# A nanobody interface with a Bacillaceae YkvS family protein

An isoleucine on a β-strand of the target, a YkvS family protein from Bacillaceae, lies where the nanobody's CDR1 and CDR3 loops meet. Around it are a tyrosine, valines and several acidic side chains. All structures here are computed, and each reported effect reflects a model's assessment of the interface rather than a measurement.

Target sequence: MIKKLDRKSKAQVGEEILFTRQGKEHEGIVYKVQDNSVLVVISNDSKECLGYENNNTVVAHKNYCVLKPAKRFHN

Starting nanobody: QLQLVESGGGLVQAGGSMRLSCAASGFSDIVVIGWHRQAPGKQRELVAKILLTTPYYDDSVKGRFTISRDNTKNTVYLQMNSLKVEDTAVYYCAATTMRSPSIYHYWGQGTQVTVSS

Numbering is sequential along each chain and follows no antibody scheme. The central isoleucine is target I29, which binder V31, M98 and I103 contact in the starting design. Every mutation is in the binder, and each mutant is built on and compared with the current lead, initially the starting design.

## CDR3 against the central strands and helix

S100W comes out behind in the prediction. Serine at this CDR3 position rests against target D45, in a helix, whereas the tryptophan mutant has no reliable docked structure. The indole may be too bulky for a place so close to the helix.

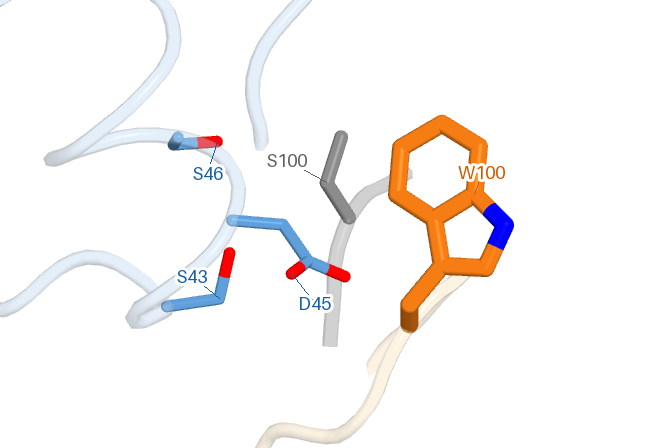
S100W is shown with the old side chain in gray, the new one in orange and target S43, D45 and S46 in blue. Only one of the repeated predictions is pictured each time, with dashes for its possible hydrogen bonds; only those that persist from model to model count as bonds in the text.

The CDR3 pair T96M and M98Q is disfavored by the calculation. Binder T96 only grazes target E16 and I29, while M98 lies against target I29, V41, I42 and S43. The model cannot place the mutant with confidence, and either mutation could be responsible.

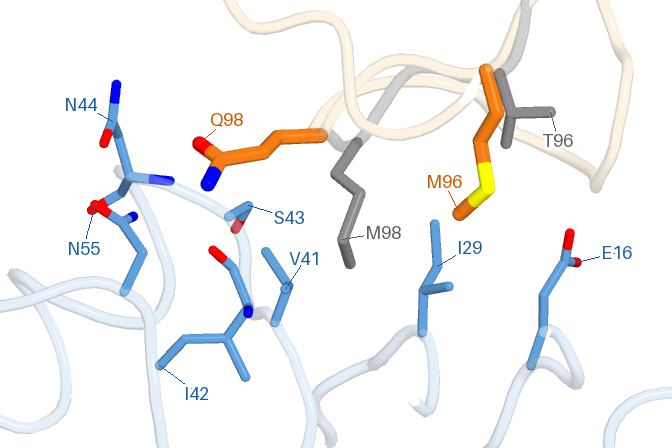
T96M and M98Q are laid onto the earlier design's pose, near target E16, I29, V41, I42 and S43.

M98Q alone is predicted to weaken binding, and its placement is likewise uncertain. Glutamine is about as long as methionine, but it would bring a polar amide onto the largely nonpolar patch around target I29 and V41. This mutation is enough to produce a loss, leaving the effect of T96M unresolved.

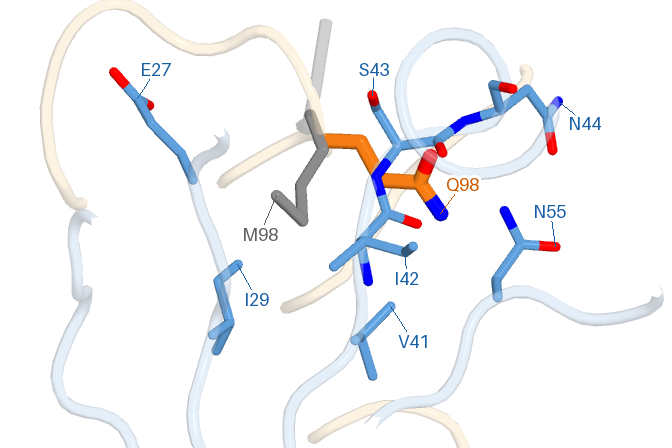
M98Q is overlaid on the earlier design's pose, with target I29, V41, I42 and S43 among its neighbors.

With M98L and P101G together, predicted affinity rises sharply. Leucine keeps methionine's contacts with target I29, V41, I42 and S43. Where proline scarcely reaches target E27, glycine forms a backbone-to-backbone hydrogen bond with it and a backbone hydrogen bond to target S43. Binder S100 trades packing against target D45 for a backbone hydrogen bond, and binder L52 loses contact with target V41.

Proline lacks an amide hydrogen and restricts the chain, so its removal plausibly lets CDR3 pair with the target strand, although the two mutations are not tested separately. Both are carried forward in the current lead.

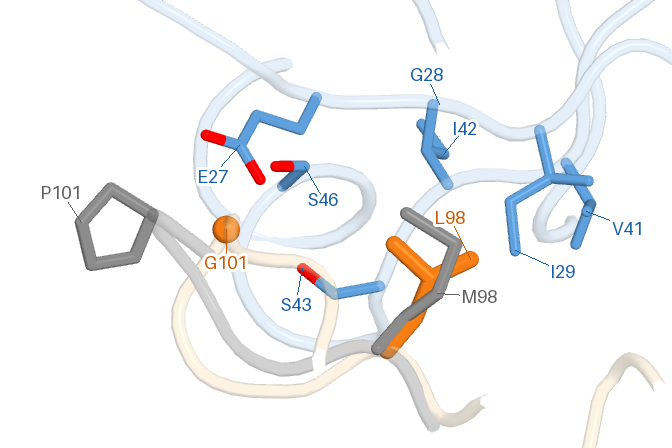
M98L and P101G appear with target E27, I29, V41, I42 and S43.

## CDR1 and CDR3 along the acidic rim

Combining D29L in CDR1 with I103H in CDR3 puts the mutant far behind in the prediction. Binder D29 has only marginal contact with target N44, whereas I103 lies across target E16, E27 and I29 and makes a backbone hydrogen bond to E27. No dependable complex emerges. Loss of the isoleucine's packing is a likely cause, but D29L may contribute.

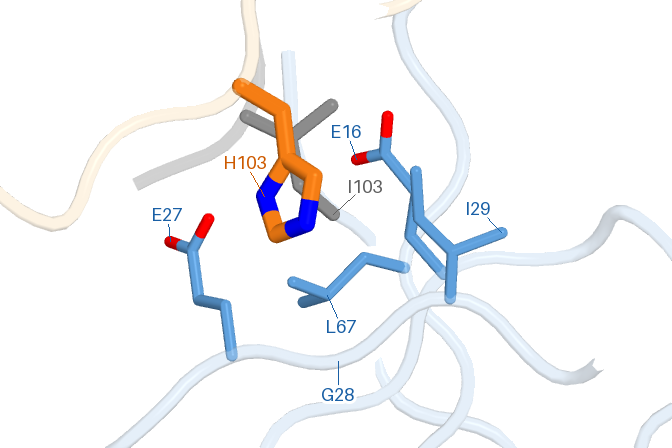
I103H is drawn beside target E16, E27, G28, I29 and L67.

H105S is strongly disfavored by the calculation. The CDR3 histidine forms a hydrogen bond with target E16, and the mutant cannot be docked reliably. Serine is probably too short to reach the same carboxylate.

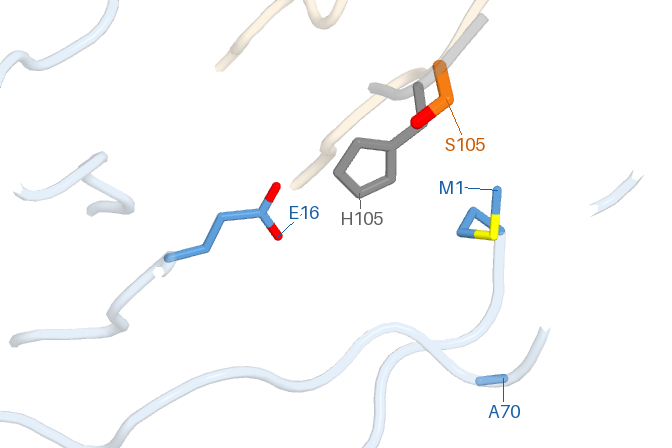
H105S is shown with target M1, E16 and A70.

For V31I with S102D, predicted affinity falls steeply. Binder V31 in CDR1 sits against target I29 and V41, and S102 in CDR3 just brushes target E27. The mutant's binding geometry is unresolved. An extra methyl group could crowd the central patch, or the aspartate could be repelled by target E27.

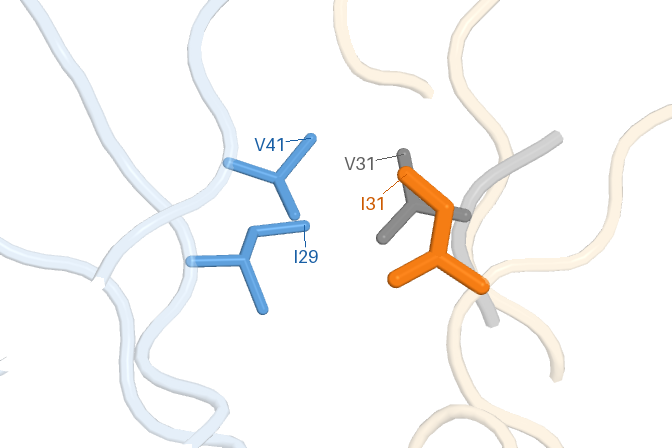
V31I appears next to target I29 and V41.

S100I is predicted to weaken binding greatly. In the current lead, serine makes both backbone and side-chain hydrogen bonds to target D45. Isoleucine keeps the first and replaces the second with packing, and the nanobody shifts on the target. Together with S100W, this suggests that a small polar residue suits the position.

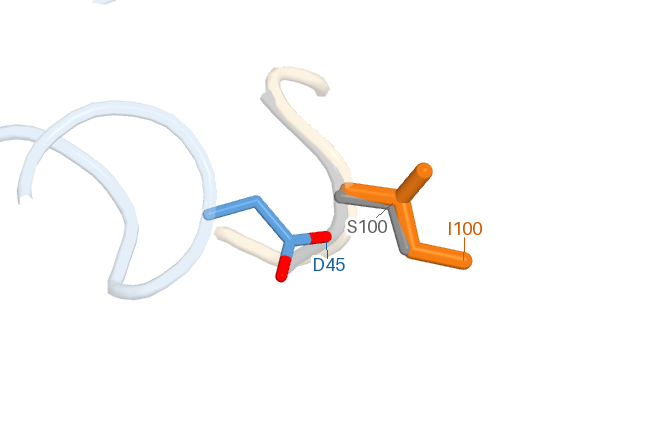
S100I is drawn with target D45.

The calculation disfavors Y104R. The CDR3 tyrosine lies against target R72, while arginine finds no stable partner, perhaps because the two positive charges repel. The effect spreads along the loop: binder S100 loses its hydrogen bonds to target D45, and binder G101 loses its backbone pairing with target E27.

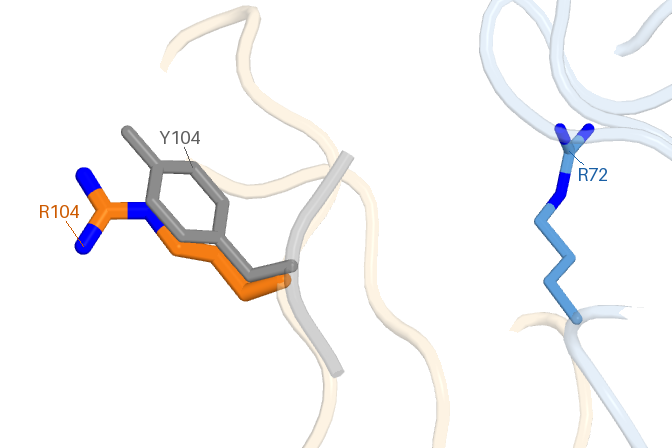
Y104R is shown beside target R72.

G101K comes out ahead in the prediction. Lysine preserves the backbone hydrogen bonds to target E27 and S43 and adds packing against target H26, D45, S46 and C49. Its long side chain appears to cover surface that glycine leaves open. The charge may also suit these acidic surroundings, though no salt bridge is modelled. The backbone pairing evidently does not require glycine's flexibility, and K101 joins the current lead.

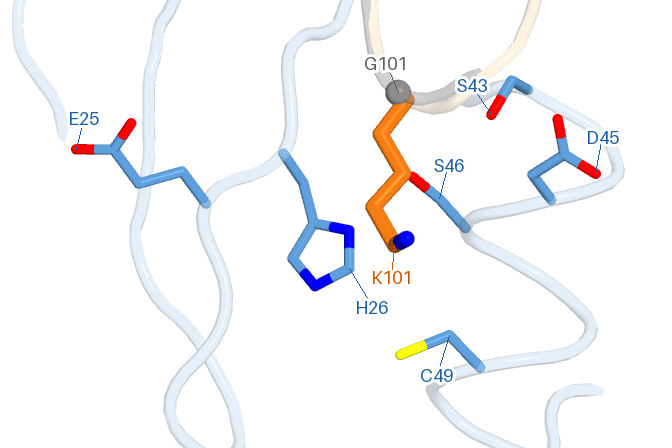
G101K appears among target E25, H26, S43, D45, S46 and C49.

## CDR2 and the surface around target Y31

L52D lowers predicted affinity by a wide margin. The CDR2 leucine rests on target Y31, whereas aspartate makes no persistent contact. A short, charged side chain is probably a poor substitute for hydrocarbon against the aromatic ring.

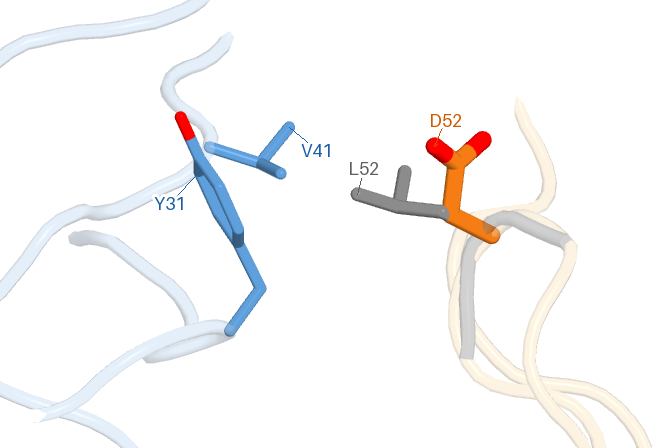
L52D is drawn with target Y31 and V41.

The double mutant V32Q and L52F comes out far behind in the prediction. In the current lead, binder V32 in CDR1 contacts target I29 and L52 contacts target Y31, but the mutant has no trustworthy placement. Glutamine may be too polar beside target I29, although this pair alone cannot apportion the loss.

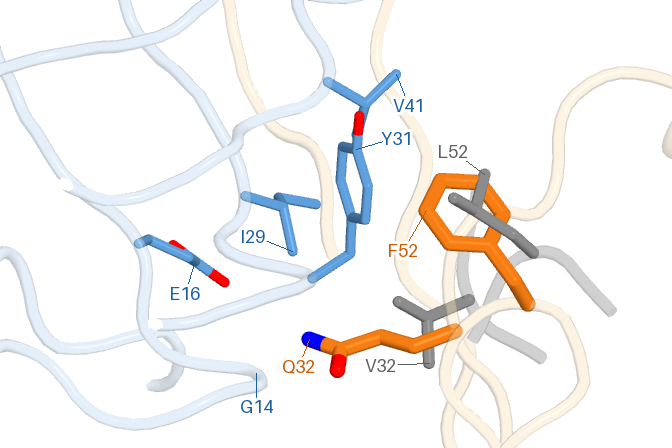
V32Q and L52F are shown with target G14, E16, I29, Y31 and V41.

L51I is heavily disfavored by the calculation. This CDR2 position keeps its contact with target Y31 and gains one with target V13, while binder L52 reaches target V41. However, binder V32 leaves target I29, and binder K101 comes close to the like charge of target K24. Branching nearer the backbone may alter how the loops sit, at a cost that outweighs the added contacts.

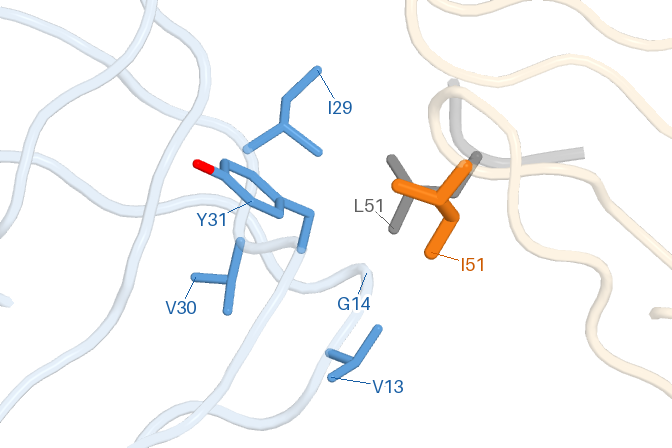
L51I appears with target V13, G14, I29, V30 and Y31.

## The base of CDR3 and target E16

With H105R, predicted affinity falls sharply. A salt bridge to target E16 replaces the histidine's hydrogen bond, an apparently favorable exchange that does not explain the loss. Since serine also fares poorly, the position may depend on histidine's particular size and shape.

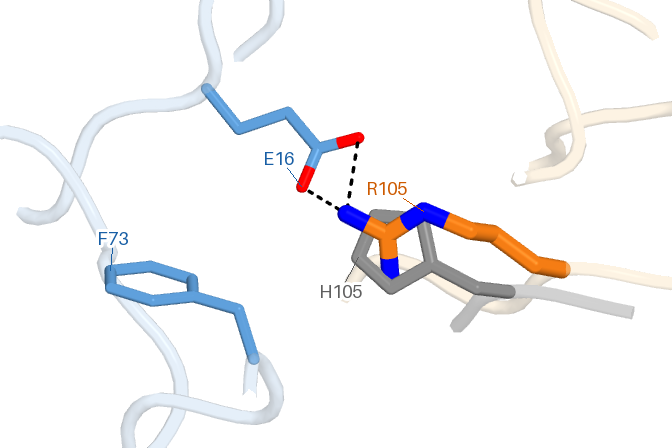
H105R is drawn beside target E16 and F73.

T96H is predicted to weaken binding substantially. Threonine makes only glancing contact with target E16 and I29. Histidine gains a hydrogen bond to target E16, but binder K101 loses its packing against target D45. A larger residue at the loop's base may disturb contacts farther along it.

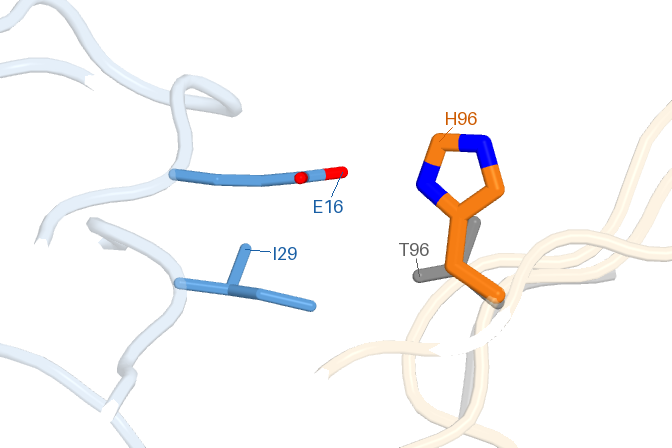
T96H is shown with target E16 and I29.

## The flanks at target Y31 and E27

L52F on its own comes out behind in the prediction. Phenylalanine retains contact with target Y31 and adds target V41, so the contacts offer no clear reason. The loss is smaller than for the combination with V32Q, which suggests a separate cost for the glutamine.

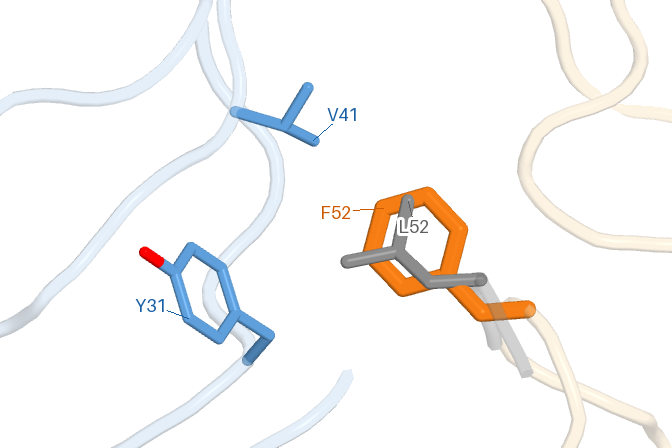
L52F appears beside target Y31 and V41.

S102R is favored by the calculation. Serine hardly meets target E27, whereas arginine extends far enough to pack against it. Positive charge may help here, in keeping with the poor result of the mutant containing S102D, though no salt bridge is modelled. R102 is retained in the current lead.

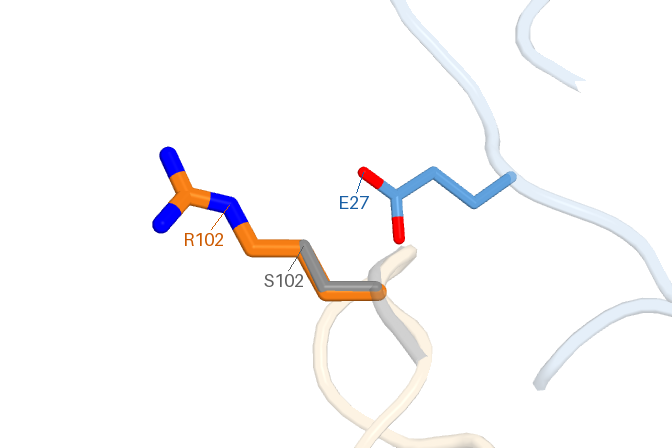
S102R is drawn with target E27.

## The assembled interface

The best design overall carries M98L, P101K (by way of glycine) and S102R. It comes out far ahead of the starting design in the prediction, and its interface is modelled with confidence.

Final nanobody: QLQLVESGGGLVQAGGSMRLSCAASGFSDIVVIGWHRQAPGKQRELVAKILLTTPYYDDSVKGRFTISRDNTKNTVYLQMNSLKVEDTAVYYCAATTLRSKRIYHYWGQGTQVTVSS

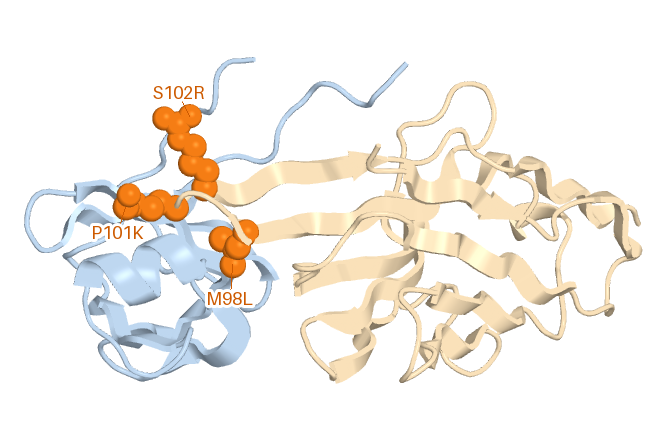
The whole final complex shows the target in pale blue and the binder in pale orange, with side chains that differ from the start as orange spheres.

The predictions favor aliphatic cover over target I29, supplied by binder V31, V32, L98 and I103, with leucines at binder positions 51 and 52 against target Y31. Binder Y56 on target V13, and framework R44 and W107 on target F73, extend the interface but are untested. In CDR3, the calculations favor a position 101 whose backbone can pair with target E27, together with long, basic side chains at 101 and 102. They also favor keeping a small serine at 100 beside target D45, tyrosine at 104, and histidine at 105 facing target E16.

The predictions argue against polar replacements at binder positions 52 and 98, bulky hydrophobic residues at 100, histidine at 96 and, probably, proline at 101. Even conservative changes to the CDR2 leucines are disfavored, and an added hydrogen bond or salt bridge does not ensure a gain. Predicted affinity rises when CDR3 adds contacts around target E27 and the nearby helix while the nonpolar center stays covered.